Student: The target is universal stress protein A from Chloroflexota: MFKRILVALDGSTHSQRSFEYAKDLTLKYSAQLVLIHAFGPIPRELGSPIIEQIEAHAVEEGRRIVEQAQAQLANMNLNVTTEILEGPAAEAILRTAETYTCDLIVLGSRGLGTFEGLLLGSVSNTVLQHAKIPVLIVK

The starting nanobody, numbered sequentially along its chain, is: QVQLQESGGGLVQAGGSLRLSCAASGSIADFEFVGWYRQAPGKQREFVAISLKSPDYYAGSVKGRFTISRDNAKNTVYLQMNSLEPEDTAVYYCNVYRRNTLYWGQGTQVTVSA

This is the structural model for those sequences.
Amino acid sequence: MFKRILVALDGSTHSQRSFEYAKDLTLKYSAQLVLIHAFGPIPRELGSPIIEQIEAHAVEEGRRIVEQAQAQLANMNLNVTTEILEGPAAEAILRTAETYTCDLIVLGSRGLGTFEGLLLGSVSNTVLQHAKIPVLIVK
Amino acid sequence: QVQLQESGGGLVQAGGSLRLSCAASGSIADFEFVGWYRQAPGKQREFVAISLKSPDYYAGSVKGRFTISRDNAKNTVYLQMNSLEPEDTAVYYCNVYRRNTLYWGQGTQVTVSA
Repeated sequence: MFKRILVALDGSTHSQRSFEYAKDLTLKYSAQLVLIHAFGPIPRELGSPIIEQIEAHAVEEGRRIVEQAQAQLANMNLNVTTEILEGPAAEAILRTAETYTCDLIVLGSRGLGTFEGLLLGSVSNTVLQHAKIPVLIVK
Repeated sequence: QVQLQESGGGLVQAGGSLRLSCAASGSIADFEFVGWYRQAPGKQREFVAISLKSPDYYAGSVKGRFTISRDNAKNTVYLQMNSLEPEDTAVYYCNVYRRNTLYWGQGTQVTVSA
């Protein structure tokens, strides 16, 4: 039985599909749901104040993605936690799963910027290689 | 790996215009942002423009005169430079950011004569 499920969101079609599966499993197991969005990292070479402007834009976009997902959970009486983090996405996902003691990670097979024709995107492939808990990949 | 090639530089009189192009070896729709920086002799490389698809940001010294744009079909980033001033003389570099990596072009020279 899953007790705490993590799902990663990036705004892509694959991410929306993985969210639907995570939502259904969360309801069926009466689990807690952790929503994560990771952005960046933002290259330091760009300099201030452009770094801060890019960061603010990324946070606002992440907030929109997470709020859109939360709206789809309205009236379901689910325990939902949200995280918006800077960093390489796979590392952010793995660290957040450990921090919240999640027992399932749900990902799309591909995300934004994934090369067409690949079976798995780089984030999902890296999470599969390093996760110590079950990972559900949604195509 | 992304390879970038700038073109469109040259010599122009003050008040003139140039359009710089930056051809990318990958799909620019995959880039988190694209941008232009410049470096004048003896100075540090400085920010010119960056496009986050929406919005675009400009250095104060070029705002209103320069416009960044993309053509996804051609995998090319543009910098339209109007009302050029001698202070705009520099090597102009394009950059793109994808998958935790910032890529830089080799640069194209823009010289604005008085």

How does it sit?

Tutor: Its CDR2 and nearby framework cover the target's helical Ile50, Gln53, Ile54 and His57. CDR3 lies against the target's loop prolines, Pro41 and Pro43, while framework Tyr37 and Trp104 hydrogen-bond to the target's Leu46 backbone and Glu45, respectively. All structures and binding effects here are computed, and only experiments could confirm them.

Student: In CDR3, Arg99 hydrogen-bonds to the target's Gly113 backbone and Asn100 rests on its Pro41. Do R99Q and N100D hurt or help?

Tutor: Neither, by prediction. Gln99 keeps the bond and Asp100 keeps the proline contact, so arginine's charge seems unnecessary.

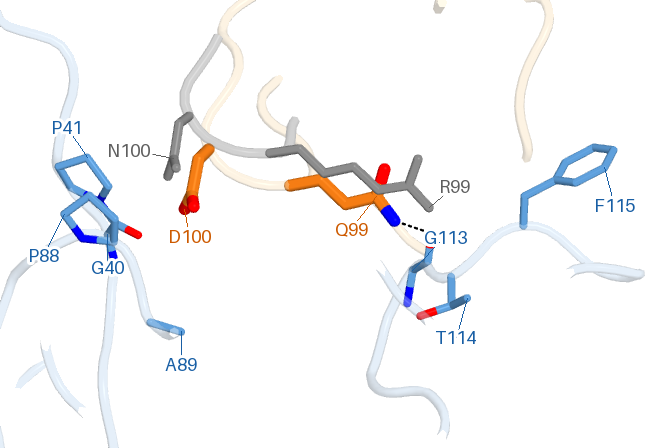
R99Q and N100D near the target's Pro41 and Gly113, with old side chains gray, new ones orange and target residues blue. In every panel, a dashed line is a polar contact in that particular model; the text counts only contacts that most of the models share.

Student: CDR1's Phe33 touches the target's Pro43, Leu46 and Ile54, while CDR2's Ser54 grazes its His57. Better or worse after F33L and S54T?

Tutor: Predicted binding is similar. Thr54 still grazes His57, and Leu33 reaches only Leu46. The binder also loses its Leu52 contact with His57 and its Arg99 bond, so these contacts look dispensable.

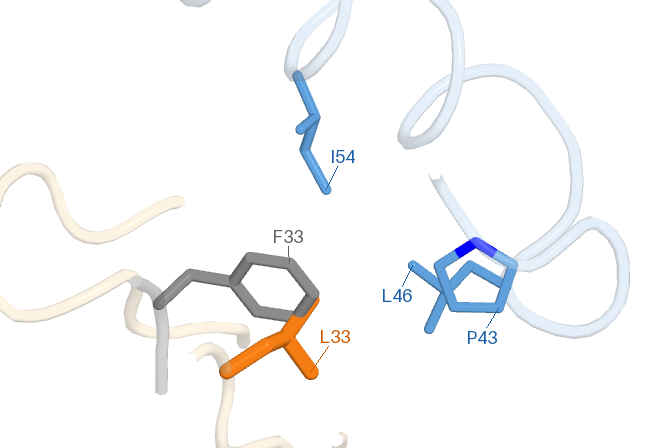
F33L beside the target's Pro43, Leu46 and Ile54.

Student: CDR1's Asp30 and CDR3's Arg99 both meet the target's Gly113. Does binding drop after D30G and R99L?

Tutor: No, the estimate stays level. Neither replacement holds a steady contact, suggesting that Gly113 contributes little.

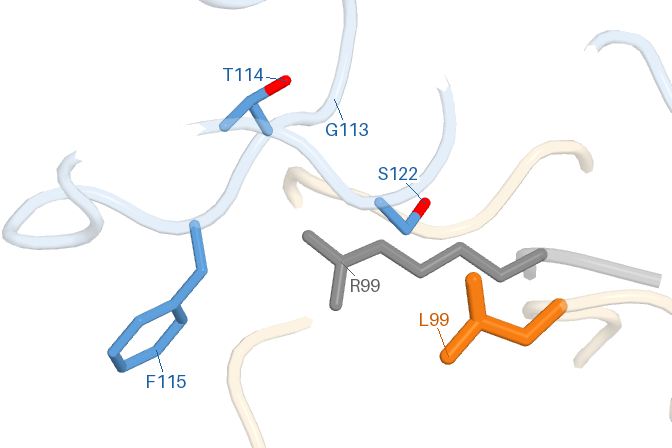
R99L near the target's Gly113, Thr114 and Phe115.

Student: In CDR3, Tyr97 bonds to the target's Pro41 backbone and touches Pro43, while Leu102 contacts its Pro43, Glu45 and Leu46. Do Y97L and L102E hurt or help?

Tutor: They hurt predicted binding badly, and no reliable pose emerges. Leucine lacks tyrosine's hydroxyl, and glutamate would put negative charge near the target's Glu45. Either could be responsible.

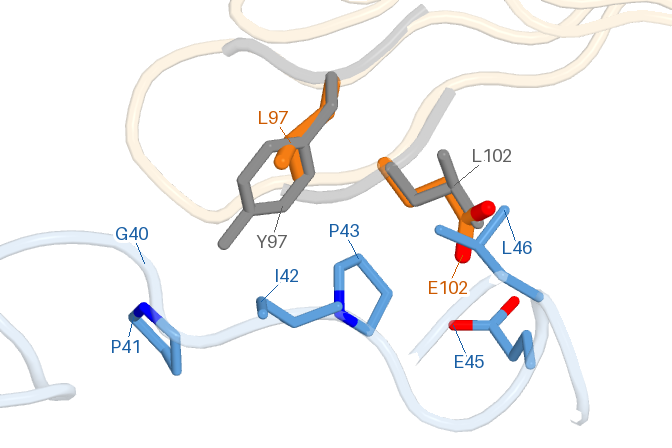
Y97L and L102E overlaid on the earlier pose, near the target's Pro41, Pro43, Glu45 and Leu46.

Student: Would N100D and L102F, at the positions facing the target's Pro41 and Leu46, be better or worse?

Tutor: Much worse, computationally, with the placement uncertain. Asp100 is tolerated in the first round, so suspicion falls on Phe102, whose rigid ring may not fit leucine's space.

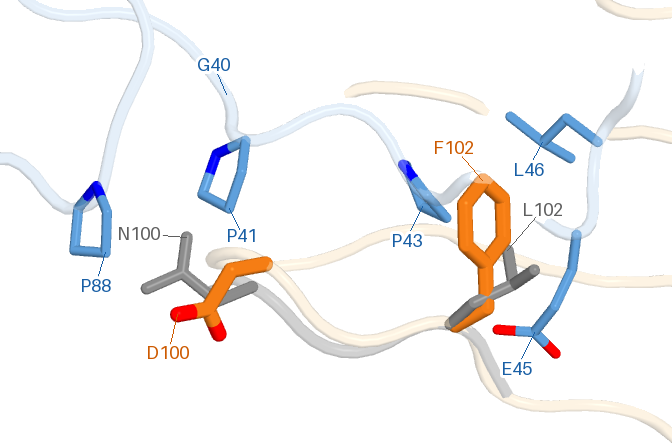
N100D and L102F overlaid on the earlier pose, near the target's Pro41, Glu45 and Leu46.

Student: S54N and R99K alter the binder's light touch on His57 and its bond to Gly113. Does binding fall?

Tutor: No, it is expected to hold. Asn54 brushes the target's His57, and Lys99 bonds to and rests against Gly113, much preserving the arrangement.

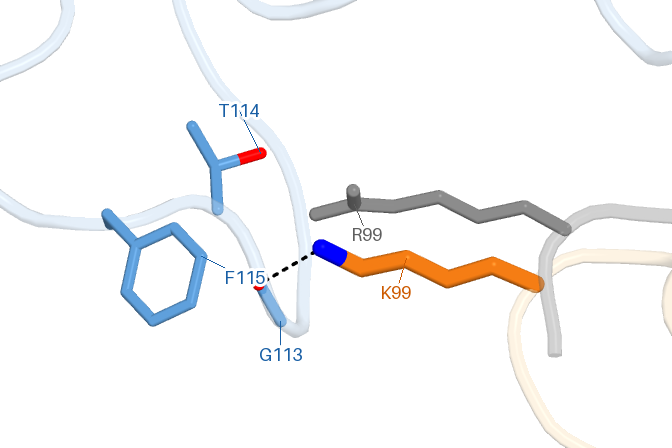
R99K beside the target's Gly113, Thr114 and Phe115.

Student: CDR2's Tyr57 lies on the target's Ile50 and Gln53, and Arg99 still bonds to Gly113. Do Y57F and R99D help or hurt?

Tutor: They help in the prediction, and become the baseline. Phe57 additionally reaches the target's Ile54, which the binder's Phe33 releases, and Asp99 has no lasting contact. Shedding the hydroxyl plausibly suits those greasy isoleucines, though the edits aren't separated.

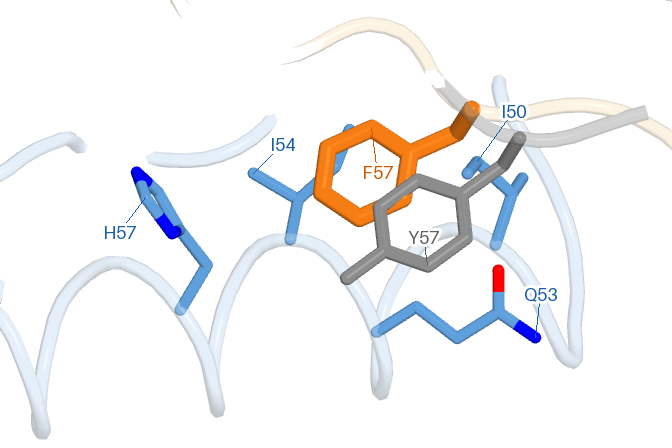
Y57F against the target's Ile50, Gln53, Ile54 and His57.

Student: CDR2's Pro55 sits against the target's His57, and Asn100 against its Pro41. Better or worse with P55A and N100L?

Tutor: Better, as modelled, and both carry forward. Ala55 only skims His57, but the binder's Ser54 now hydrogen-bonds to it, perhaps because removing proline frees the loop. Leu100 offers Pro41 a nonpolar partner. Either edit could supply the gain.

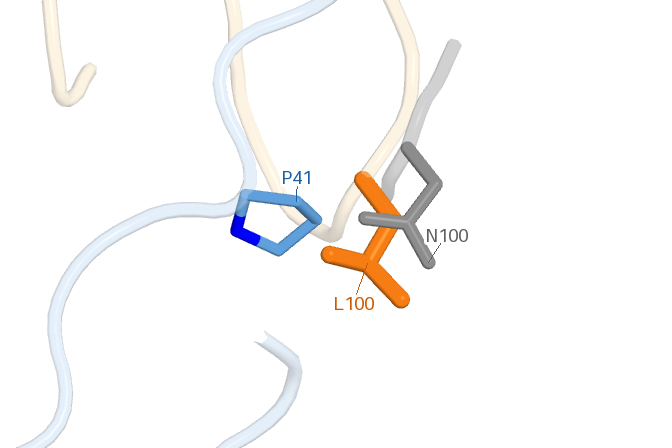
N100L beside the target's Pro41.

Student: Phe33 now touches the target's Pro43 and Leu46, and Leu102 its Glu45 and Leu46. Does binding decline with F33T and L102F?

Tutor: Yes, the prediction falls steeply and the pose shifts. Thr33 loses contact, and Phe102 trades Leu46 for Pro43. The binder's Tyr37 and Tyr97 lose their bonds to the target backbone, and Leu52 leaves His57. Both edits abandon Leu46, which may unseat the interface.

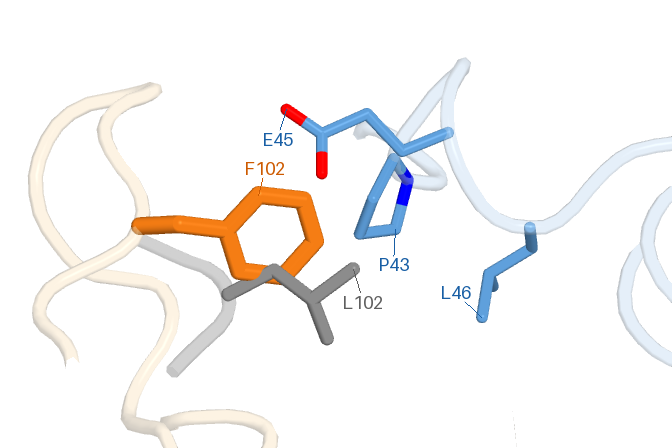
L102F near the target's Pro43, Glu45 and Leu46.

Student: Tyr97 and Leu100 both engage the target's Pro41. Do Y97M and L100P hurt or help?

Tutor: They hurt, by calculation. Met97 touches Pro43 without making the backbone bond, and Pro100 loses contact. The binder's Leu102 gains Pro43, but that apparently cannot replace the hold on Pro41.

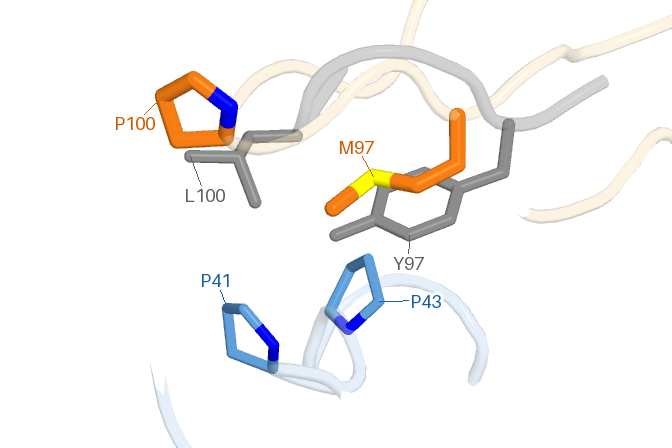
Y97M and L100P near the target's Pro41 and Pro43.

Student: Phe33 contacts the target's Pro43 and Leu46, while CDR2's Asp56 has no steady partner. Better or worse after F33L and D56E?

Tutor: Predicted binding is better, making this the baseline. Leu33 keeps only Leu46, Glu56 remains unengaged, and the binder's Leu52 loses its packing on His57. The contacts don't explain the gain, and F33L belongs to a neutral pair earlier.

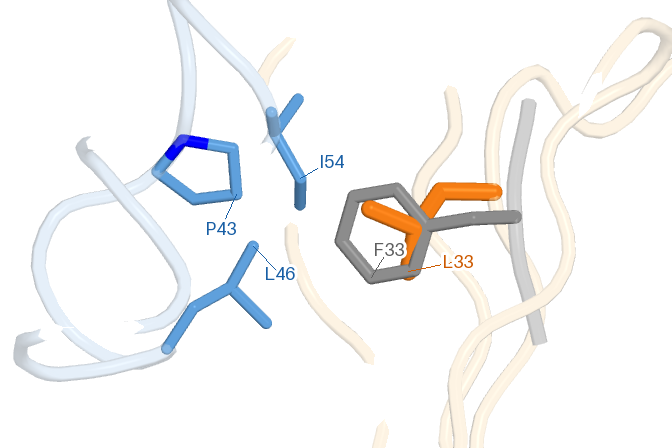
F33L with the target's Pro43, Leu46 and Ile54.

Student: Leu33 meets the target's Leu46, and Tyr97 spans both its prolines. Does binding weaken with L33M and Y97Q?

Tutor: Yes, it is predicted to. Met33 retains Leu46, whereas Gln97 keeps only Pro43. Losing Pro41 is the likelier cause: glutamine can donate hydrogen bonds, but apparently lacks tyrosine's reach.

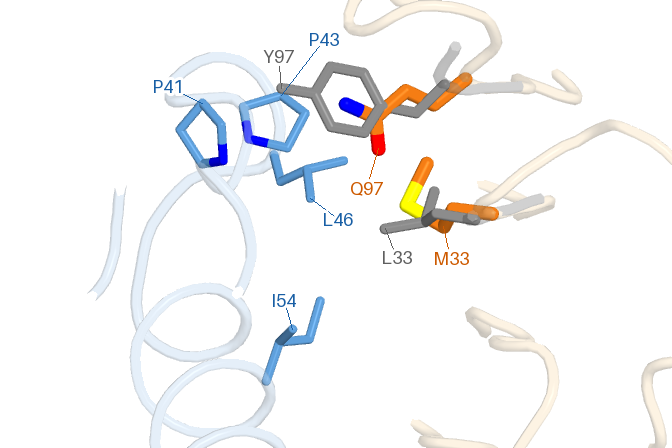
L33M and Y97Q near the target's Pro41, Pro43, Leu46 and Ile54.

Student: The binder's Ile50, in CDR2, contacts the target's Leu46 and Ile54, and its Ser54 bonds to His57. Do I50T and S54T help or hurt?

Tutor: They hurt the computed binding. Thr54 preserves the bond, but Thr50 loses Leu46 and scarcely reaches Ile54. A smaller, more polar side chain probably covers that hydrophobic patch poorly.

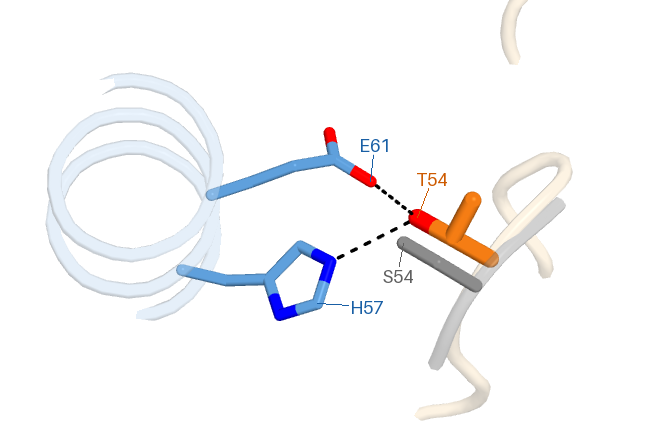
S54T near the target's His57 and Glu61.

Student: Ala55 rests on the target's His57, and Phe57 now spans its Ile50, Gln53, Ile54 and His57. Better or worse with A55N and F57L?

Tutor: Far worse in the model, with no trustworthy pose to inspect. Leucine may cover less helix than the ring, or asparagine may crowd His57.

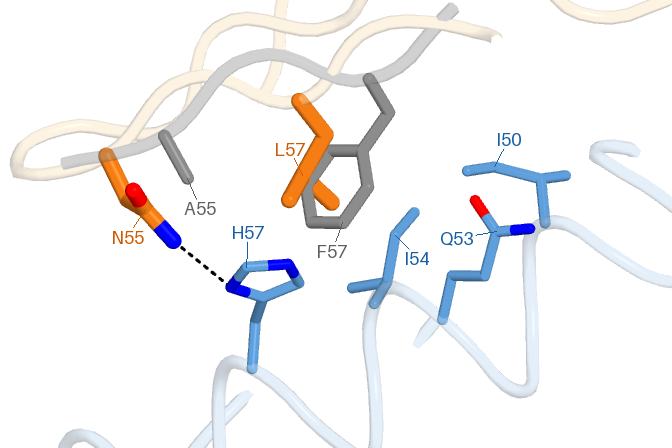
A55N and F57L near the target's Ile50, Gln53, Ile54 and His57.

Student: Ser54 bonds to the target's His57, while CDR3's Thr101 has no regular contact. Does binding drop with S54T and T101V?

Tutor: No, it is predicted to stay level, so the baseline stands. Thr54 bonds to both the target's His57 and Glu61, and Val101 remains unengaged. The extra bond may merely replace one to water. This tolerance also points to I50T as the earlier liability.

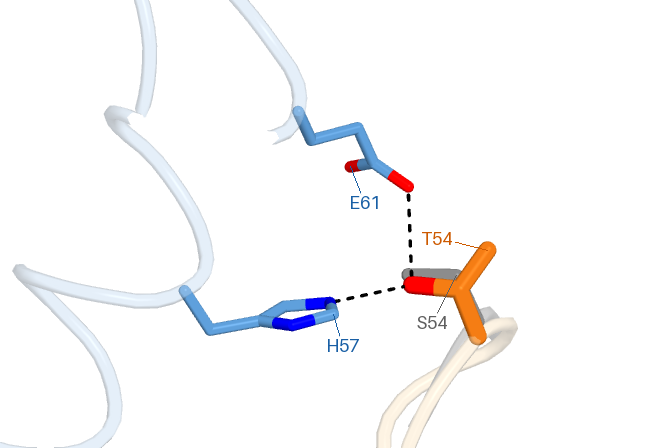
S54T with the target's His57 and Glu61.

Student: Do F57I and Y97M, replacing the rings on the target's helix and prolines, hurt or help?

Tutor: They hurt greatly in the prediction, and the binder moves. Ile57 keeps only the target's Ile50 and Gln53, and Met97 only Pro43. The binder's Ile50 slips from Leu46 and Ile54 onto the target's Ile50, Ala55 leaves His57, and Leu100 picks up Gly40. Together, the rings probably hold the orientation.

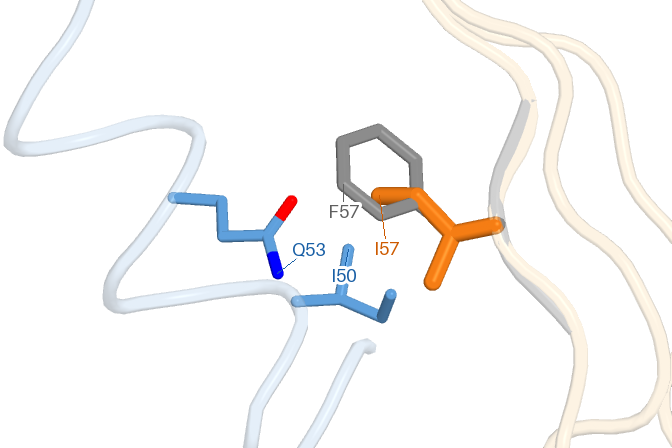
F57I near the target's Ile50 and Gln53, with the old binder overlaid on the new pose.

Student: CDR2's Leu52 skims the target's Ile54 and His57, and Leu102 contacts its Glu45 and Leu46. Better or worse after L52P and L102S?

Tutor: Much worse, by prediction, and the pose is unresolved. Serine would remove nonpolar cover from Leu46, while proline could distort CDR2. Their shares are unknown.

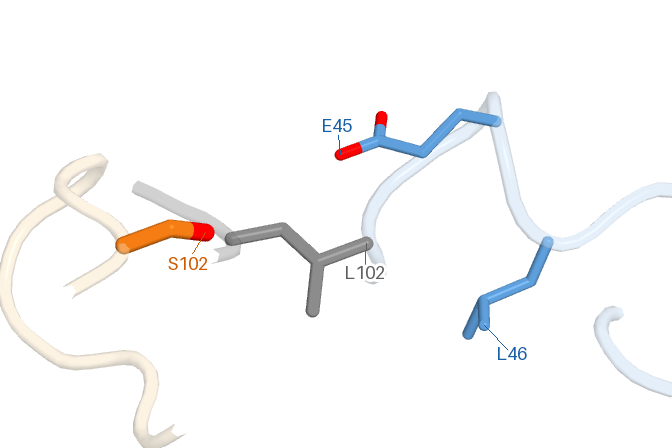
L102S near the target's Glu45 and Leu46.

Student: Which design is best overall?

Tutor: The one carrying F33L, P55A, D56E, Y57F, R99D and N100L. Its predicted binding is far better than the start's, with moderate confidence in the interface: QVQLQESGGGLVQAGGSLRLSCAASGSIADFELVGWYRQAPGKQREFVAISLKSAEFYAGSVKGRFTISRDNAKNTVYLQMNSLEPEDTAVYYCNVYRDLTLYWGQGTQVTVSA

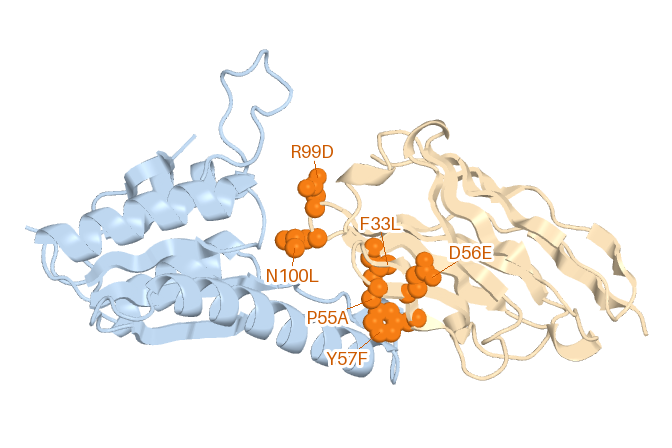
The final complex, with the target pale blue, the binder pale orange and side chains differing from the start as orange spheres.

Student: What does this target want from a binder?

Tutor: The predictions favor nonpolar cover for its Leu46, Ile50 and Ile54, supplied by the binder's Leu33, Phe47, Ile50, Phe57 and Leu102. They also favor tyrosines at binder positions 37 and 97, bonding to the Leu46 and Pro41 backbones, with Leu100 against Pro41. By the target's His57, alanine at 55 and a small hydroxyl side chain at 54 fit well. Binder position 99 is permissive, and reaching Gly113 or Glu61 brings no evident benefit.

They disfavor giving up the rings at binder positions 57 and 97, making 50 small and polar, or replacing Leu102 with something bulky, charged or small. Since the edits come in pairs, these preferences remain inferences.